Mutating a helical minibinder against a cupin domain protein

The target was a cupin domain protein from Eubacteriales.

Target sequence: MYYVATLENSPWVKTPPPNERILRCLISPELDPTNHDIACGMTELQPGCTSDFRAHDEGEMFICIAGKGHVRVGDDMVEMHPISVVYVPKNTLHQIYSDMDDTFTLLWVLTPPFGGDRMVLEMAKQKDQ

Starting binder sequence: DRRLERKLELLEQRMEEIAEELKEMVNSNLTAEEYEEVKEWILQYIGNFAFFIYFMAKEDGIDLSKLLKRFSKRFEAYGELLEEVDEKIAEQ

Backbone model:
Amino acid sequence: MYYVATLENSPWVKTPPPNERILRCLISPELDPTNHDIACGMTELQPGCTSDFRAHDEGEMFICIAGKGHVRVGDDMVEMHPISVVYVPKNTLHQIYSDMDDTFTLLWVLTPPFGGDRMVLEMAKQKDQ
Amino acid sequence: DRRLERKLELLEQRMEEIAEELKEMVNSNLTAEEYEEVKEWILQYIGNFAFFIYFMAKEDGIDLSKLLKRFSKRFEAYGELLEEVDEKIAEQ
Repeated sequence: MYYVATLENSPWVKTPPPNERILRCLISPELDPTNHDIACGMTELQPGCTSDFRAHDEGEMFICIAGKGHVRVGDDMVEMHPISVVYVPKNTLHQIYSDMDDTFTLLWVLTPPFGGDRMVLEMAKQKDQ
Repeated sequence: DRRLERKLELLEQRMEEIAEELKEMVNSNLTAEEYEEVKEWILQYIGNFAFFIYFMAKEDGIDLSKLLKRFSKRFEAYGELLEEVDEKIAEQ
């Protein structure tokens, strides 16, 4: 048994100002109950947009698949281009910055699950109503 | 450098576009609670733009004071928006 996520079958939401972005949940135990281990999603930032600056108790891996940008990790900035990968340990402040050129697209992988994946799924349910 | 200059022009455009969107919101008929929320958005945008400019100066080896002077009118527009929001809140 396995689970396949596509852009077409994955819930998504457009977040409000000031951290406008498209968040999409691809892999989650909430979408595939045989999965107990991991969450994966996608973030699209338009040029010049950012996420909030936050920490959480999940470790998070960011994979750049399109565009250019940076992942701020504490006081450092990690340049991202396709394919760049950075792992941010749990409880580490981080923020995503799109460069000014193109849409910056990252995959994010969370371990353990039930953080960002659940948040996106809950927001997507509200969007449908 | 043409790439750097293009990035700076795009950032100026982004700041300007957001300021126009915020001005439209401020001029709409919002509640006091909604105006307080817009105020928090303006403050967050200011912080995010300021940090992005600081980082560009640091990473690209640009004189920070030169960049701050370049963006000063853009930040002035956000200051004016904060004044307008405070006036709207006071009118409630």

All structures and changes in binding described here were predicted by computation, and none was confirmed by measurement.

Versus the starting design, which served as the first template, the K7F/Y45W mutant was probably the weaker binder. It replaced a lysine on the binder's first helix with an aromatic ring and enlarged a ring on the second. Neither design docked convincingly, so there were no contacts to explain the difference.

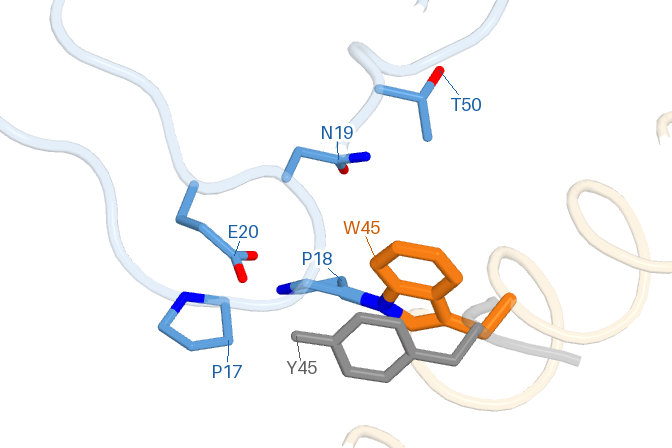
Y45W near target P17, P18, N19, E20 and T50, with the old side chain gray, the new one orange and the target's residues blue. Here and below, any dashes link polar atoms that lie close in one sampled model; only those that persist from model to model count as bonds in the text.

For the R14M mutant, binding probably deteriorated. Methionine kept much of the arginine's length on the first helix but gave up its charge and hydrogen-bond donors. With the binder's placement still uncertain, the cause could not be traced.

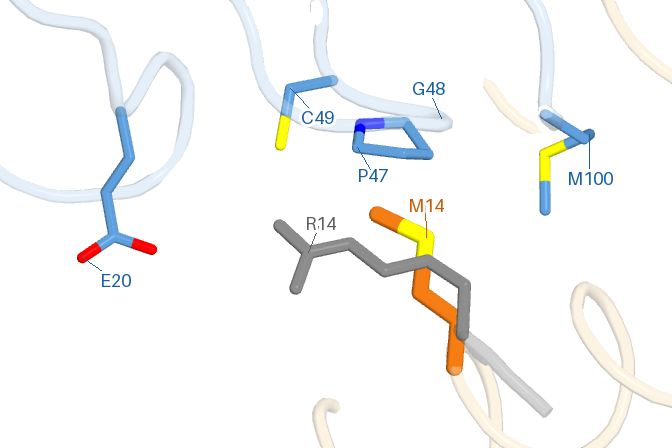
R14M with target E20, P47, G48, C49 and M100.

Following Y45V and E59N, predicted binding was reduced. The second helix lost a ring and a negative charge, and gained two residues that are poor helix formers. Again there was no reliable complex to interpret.

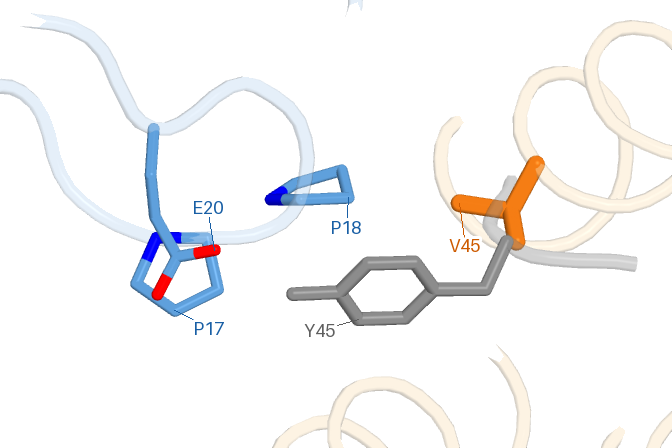
Y45V with target P17, P18 and E20.

The L10V/L11D change was predicted to hurt binding. Shortening one leucine and making its neighbor acidic removed hydrophobic surface from the first helix, though no settled binding mode showed whether that was the reason.

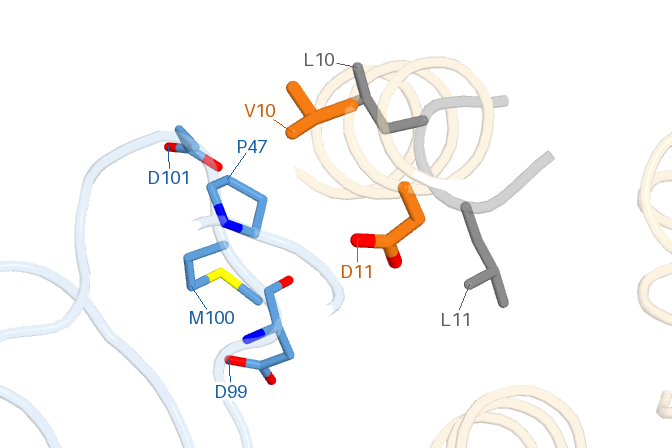
L10V and L11D with target P47, D99, M100 and D101.

Against the template, the L11V/R14T/F51L/F52W mutant was probably the weaker binder. It put small branched residues on the first helix, and on the second removed one ring and enlarged the next. Its position on the target was also unresolved, and the starting design remained the template.

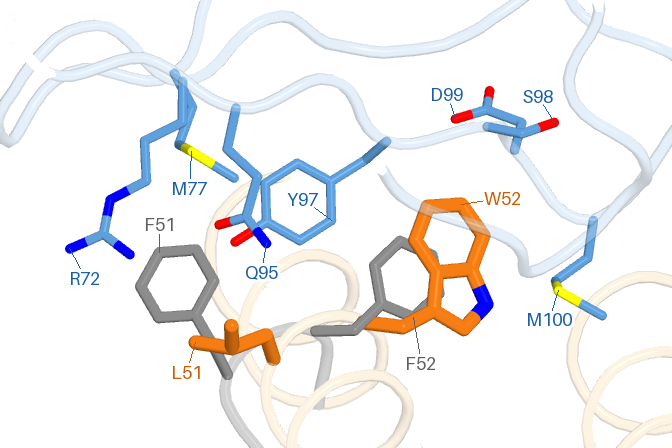
F52W and F51L with target R72, M77, Q95, Y97, S98, D99 and M100.

For the F52Y/Y54K mutant, binding probably improved, and it became the template. The binder now adopted a well-defined position, with Y52 of its second helix lying against target M77, Y97 and M100, while K54 made no lasting contact. Tyrosine plausibly suited this patch by offering a ring to those side chains and a hydroxyl to nearby polar groups. Losing the ring at 54 could also have mattered, and the two mutations were not separated.

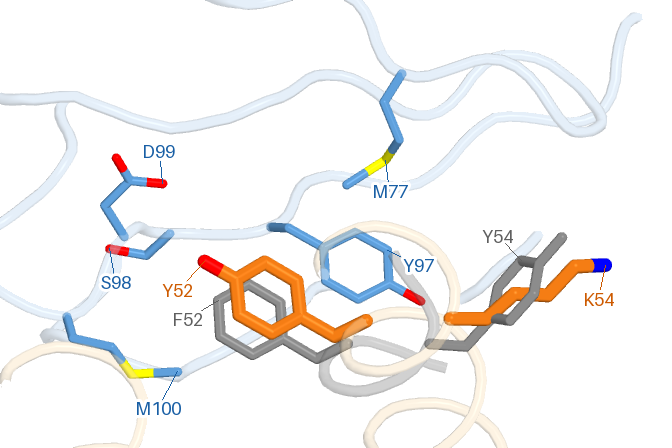
F52Y and Y54K with target M77, Y97, S98, D99 and M100.

Following R14M and F55V, predicted binding was reduced. Binder R14 had only grazed target E20, P47, G48 and C49, whereas methionine settled against G48 and C49. Valine kept the phenylalanine's contacts with target H70 and M77. Elsewhere, binder Y52 reached target D99 and hydrogen-bonded to the M100 backbone, binder E59 bonded to target H70, and binder F51 lost target D75. These mostly added contacts did not explain the decline, although R14M had also fared worse on its own.

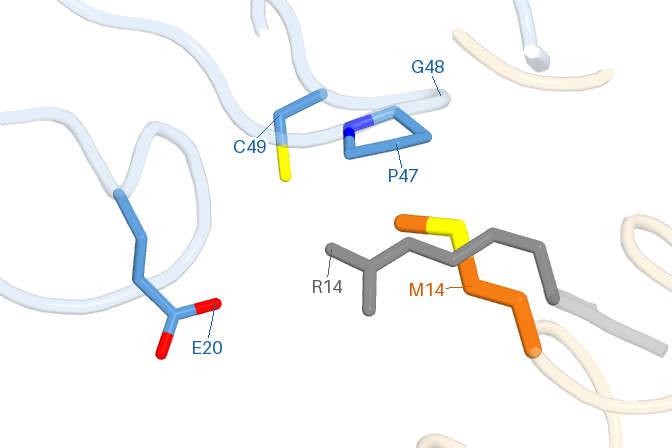
R14M with target E20, P47, G48 and C49.

The L10S/R14N/F51M/F55R change was predicted to hurt binding severely, and the binder no longer docked reliably. In the template, L10 had rested on target M100, R14 had skirted the G48 loop, F51 had covered target R72, D75, M77 and Y97, and F55 had met H70 and M77. Stripping hydrophobic packing from both helices was a likely cause, perhaps compounded by placing an arginine near target R72.

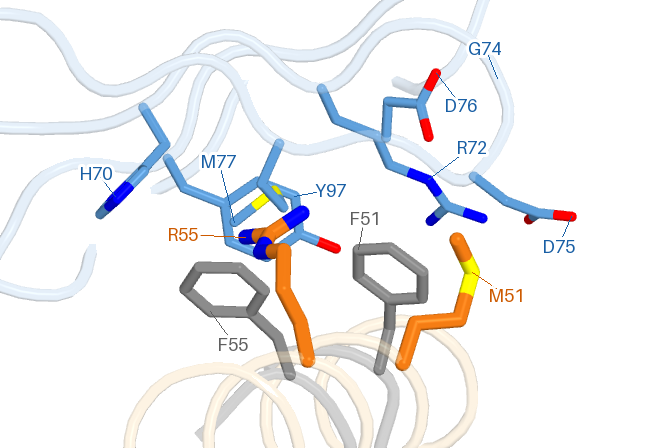
F51M and F55R laid onto the template's pose, with target H70, R72, D75, M77 and Y97.

Versus the template, the R14N/W41R/Y45H/F51E mutant was probably a far weaker binder, with no dependable placement. Binder W41 had packed against target P17 and P18, and Y45 had touched P18 and hydrogen-bonded to target E20. Aromatic faces stack well on prolines, and the more polar replacements presumably served them poorly. Glutamate at 51 also put a charge where a ring had lain beside target D75 and M77, while asparagine shortened the reach of position 14. No single mutation could be blamed.

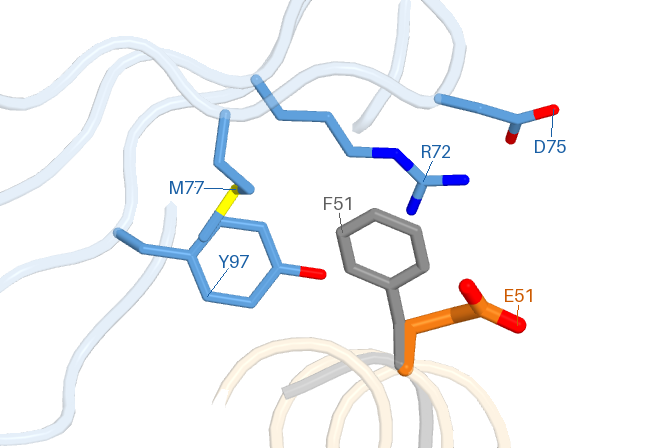
F51E laid onto the template's pose, with target R72, D75, M77 and Y97.

For the Q44L mutant, binding probably deteriorated sharply, and the defined complex was lost. Binder Q44 had packed on target P18, a job leucine might seem able to do, so that contact alone did not account for the result. The amide may have been needed beside the polar target N19.

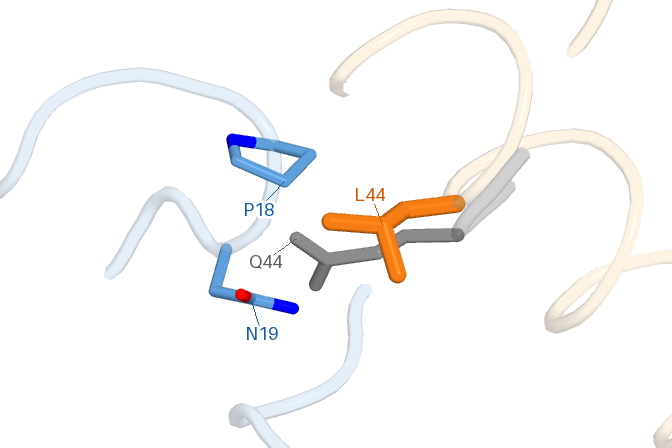
Q44L with target P18 and N19.

Following L11R and F51I, predicted binding was greatly reduced, and docking again became uncertain. Binder L11 had leaned on target M100, where a charged residue would be an awkward substitute. Isoleucine kept position 51 hydrophobic but lacked the flat face that had spanned target R72, D75, M77 and Y97. Either loss could have been responsible.

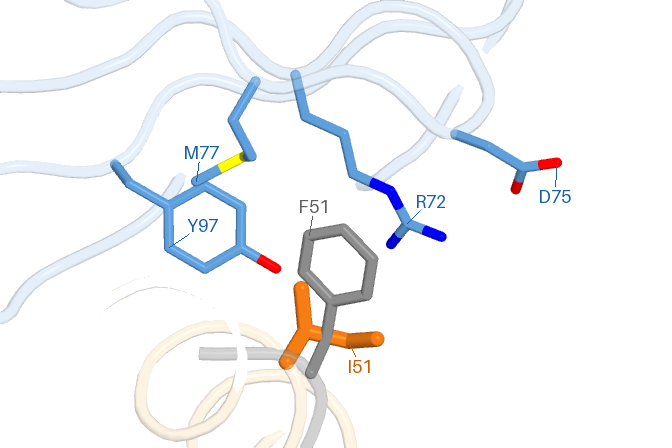
F51I with target R72, D75, M77 and Y97.

The F55I change was predicted to help binding and was carried forward. Isoleucine retained target H70 and M77 and added Y97. The first helix engaged more closely too, with binder K7 and L10 meeting target D101 and binder R14 hydrogen-bonding to the target G48 backbone. A compact aliphatic side chain may have let the binder seat better than the ring did. The earlier valine had not reached Y97, but it came with R14M and could not be judged alone.

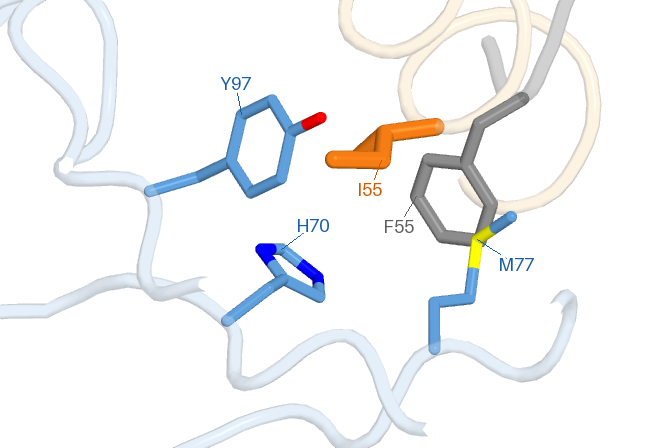
F55I with target H70, M77 and Y97.

Compared with this template, the E12D/I89A mutant was probably an equally good binder, and it was not retained. These positions, on the first and third helices, had no steady contact with the target before or after, which presumably explained the tolerance.

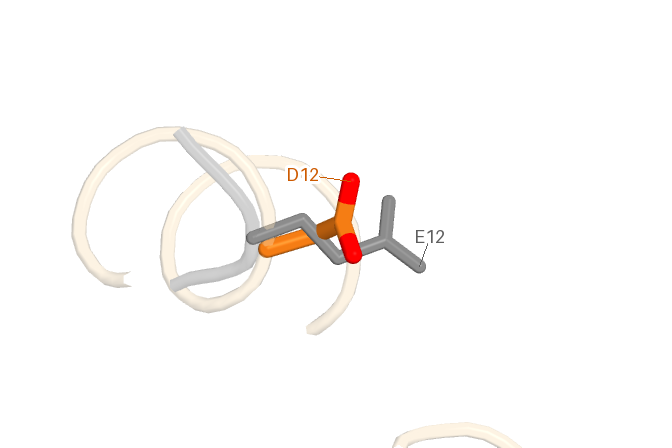
E12D, with no target residue close enough to be drawn.

For the L10E/R14L/K54F/E59K mutant, binding probably deteriorated badly, leaving no credible docked position. In the template, L10 had packed on target M100 and D101, so glutamate brought like charges together. Leucine at 14 could keep neither the arginine's salt bridge to target E20 nor its bond to the G48 backbone. Binder K54, by then touching target M77, became a ring, and E59 gave up the carboxylate that had bonded to target H70. Lysine at 59 might have relieved repulsion from target E79, but any such benefit was hidden by the overall loss.

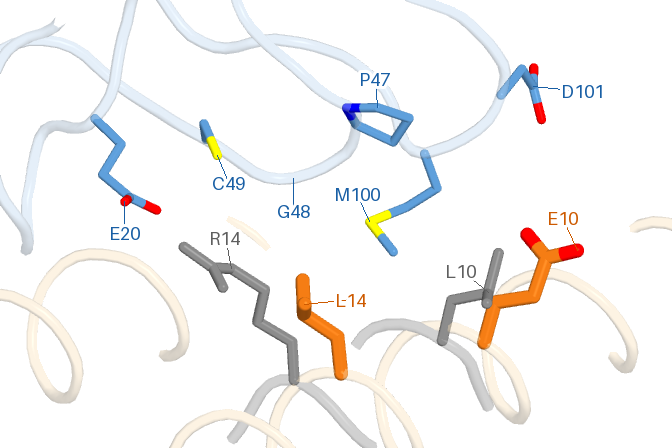
R14L and L10E with target E20, P47, G48, C49, M100 and D101.

Following K58R and S65D, predicted binding was enhanced, and both mutations entered the template. Arginine on the second helix packed on target M77 just as lysine had, and position 65 on the third helix stayed clear of the target. The broader guanidinium may have covered the methionine better, but the contacts offered no clear explanation.

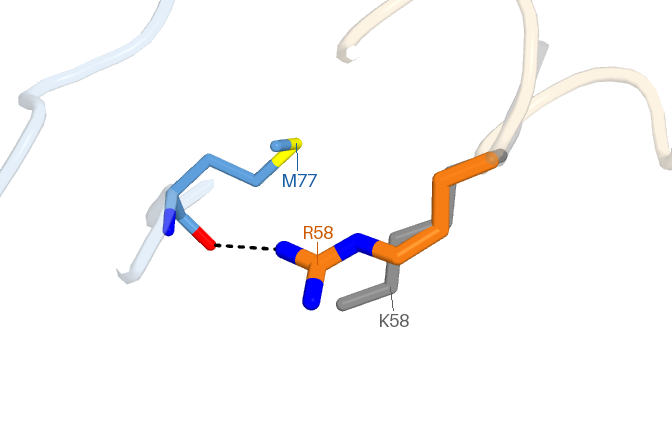
K58R with target M77.

The R6L/K7N/M56F/K69A change was predicted to help binding, and the mutant became the template. Binder M56 had only brushed target M100, whereas phenylalanine packed against it, a pairing of ring and sulfur that is often favorable. Position 6 gained a glancing contact with target D101, position 7 traded its packing on D101 for a light touch on M100, and position 69 remained out of contact. The salt bridge from binder R14 to target E20, missing in the preceding template, returned. Better burial of M100 was an attractive explanation, but M56F was never tested alone.

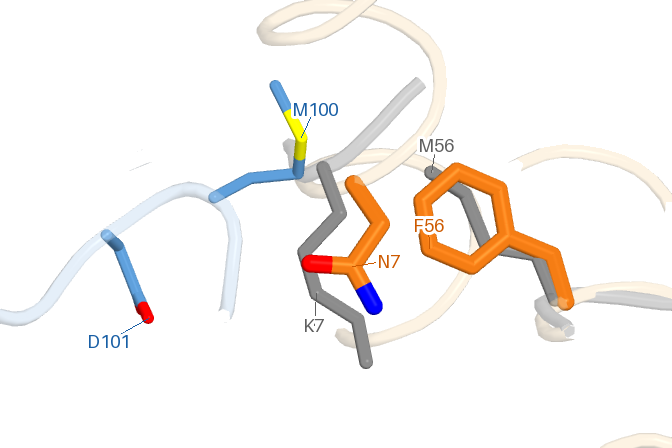
K7N and M56F with target M100 and D101.

Versus the template, the R3Q/E40G/F51Y/Q92N mutant was probably the weaker binder. Binder R3 had formed salt bridges with target D99 and D101, and glutamine kept only a hydrogen bond to D101. Tyrosine at 51 preserved the packing on target R72, M77 and Y97 and added a bond to the D76 backbone. Positions 40 and 92 made no steady contact, although glycine could have loosened the second helix. The bridge from binder R14 to target E20 also disappeared, so weaker charge pairing was a plausible cause.

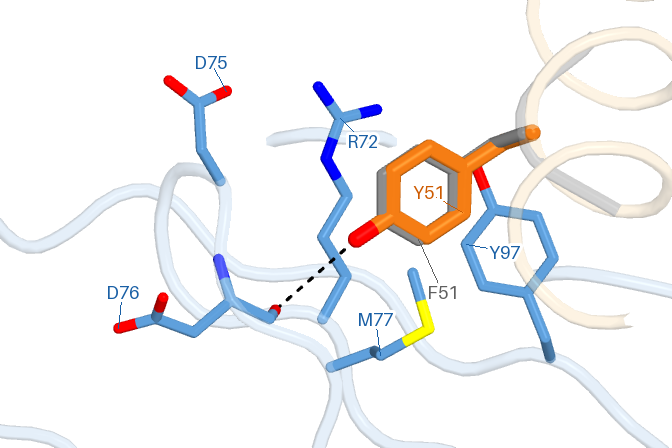
F51Y with target R72, D75, D76, M77 and Y97.

The best design overall therefore carried R6L, K7N, F52Y, Y54K, F55I, M56F, K58R, S65D and K69A. It had a confidently modelled interface and was predicted to bind far better than the starting design.

Final binder sequence: DRRLELNLELLEQRMEEIAEELKEMVNSNLTAEEYEEVKEWILQYIGNFAFYIKIFAREDGIDLDKLLARFSKRFEAYGELLEEVDEKIAEQ

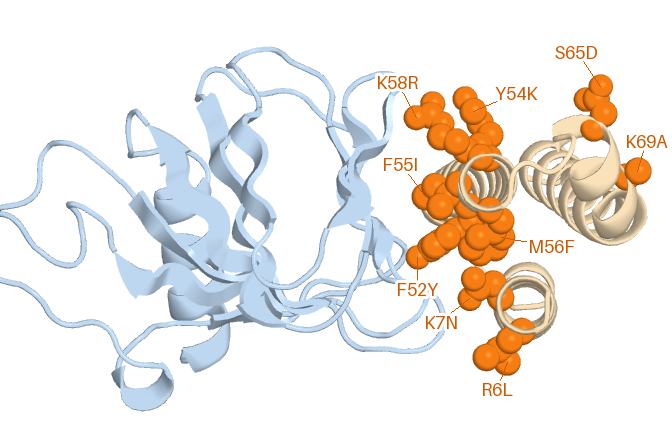
The whole final complex, with the target pale blue, the binder pale orange and side chains that differ from the start as orange spheres.

The predictions favored a binder whose second helix covered target M77 and Y97 with a ring at 51 and isoleucine at 55, with R58 also resting on M77. Binder Y52 sat centrally, packing on target G48, T50, Y97, S98 and M100 and hydrogen-bonding to the C49 and S98 backbone. Hydrophobic binder residues L10, L11 and F56 surrounded target M100, and aromatic W41 and Y45 met the proline loop at target P17 and P18.

Around this packing, the models favored arginines at binder positions 3 and 14, facing target D99 and D101 and target E20 respectively. Polar side chains completed the interface, with binder Q44 bonding to target N19, N48 to T50 and Q95, and E59 to H70 despite the nearby target E79. The predictions argued against leucine at 44, removing either arginine, losing the rings at 41, 45 or 51, and putting charges at 10, 11 or 55. Apart from Q44L and R14M, those warnings came from combined mutations and were less certain for any single position.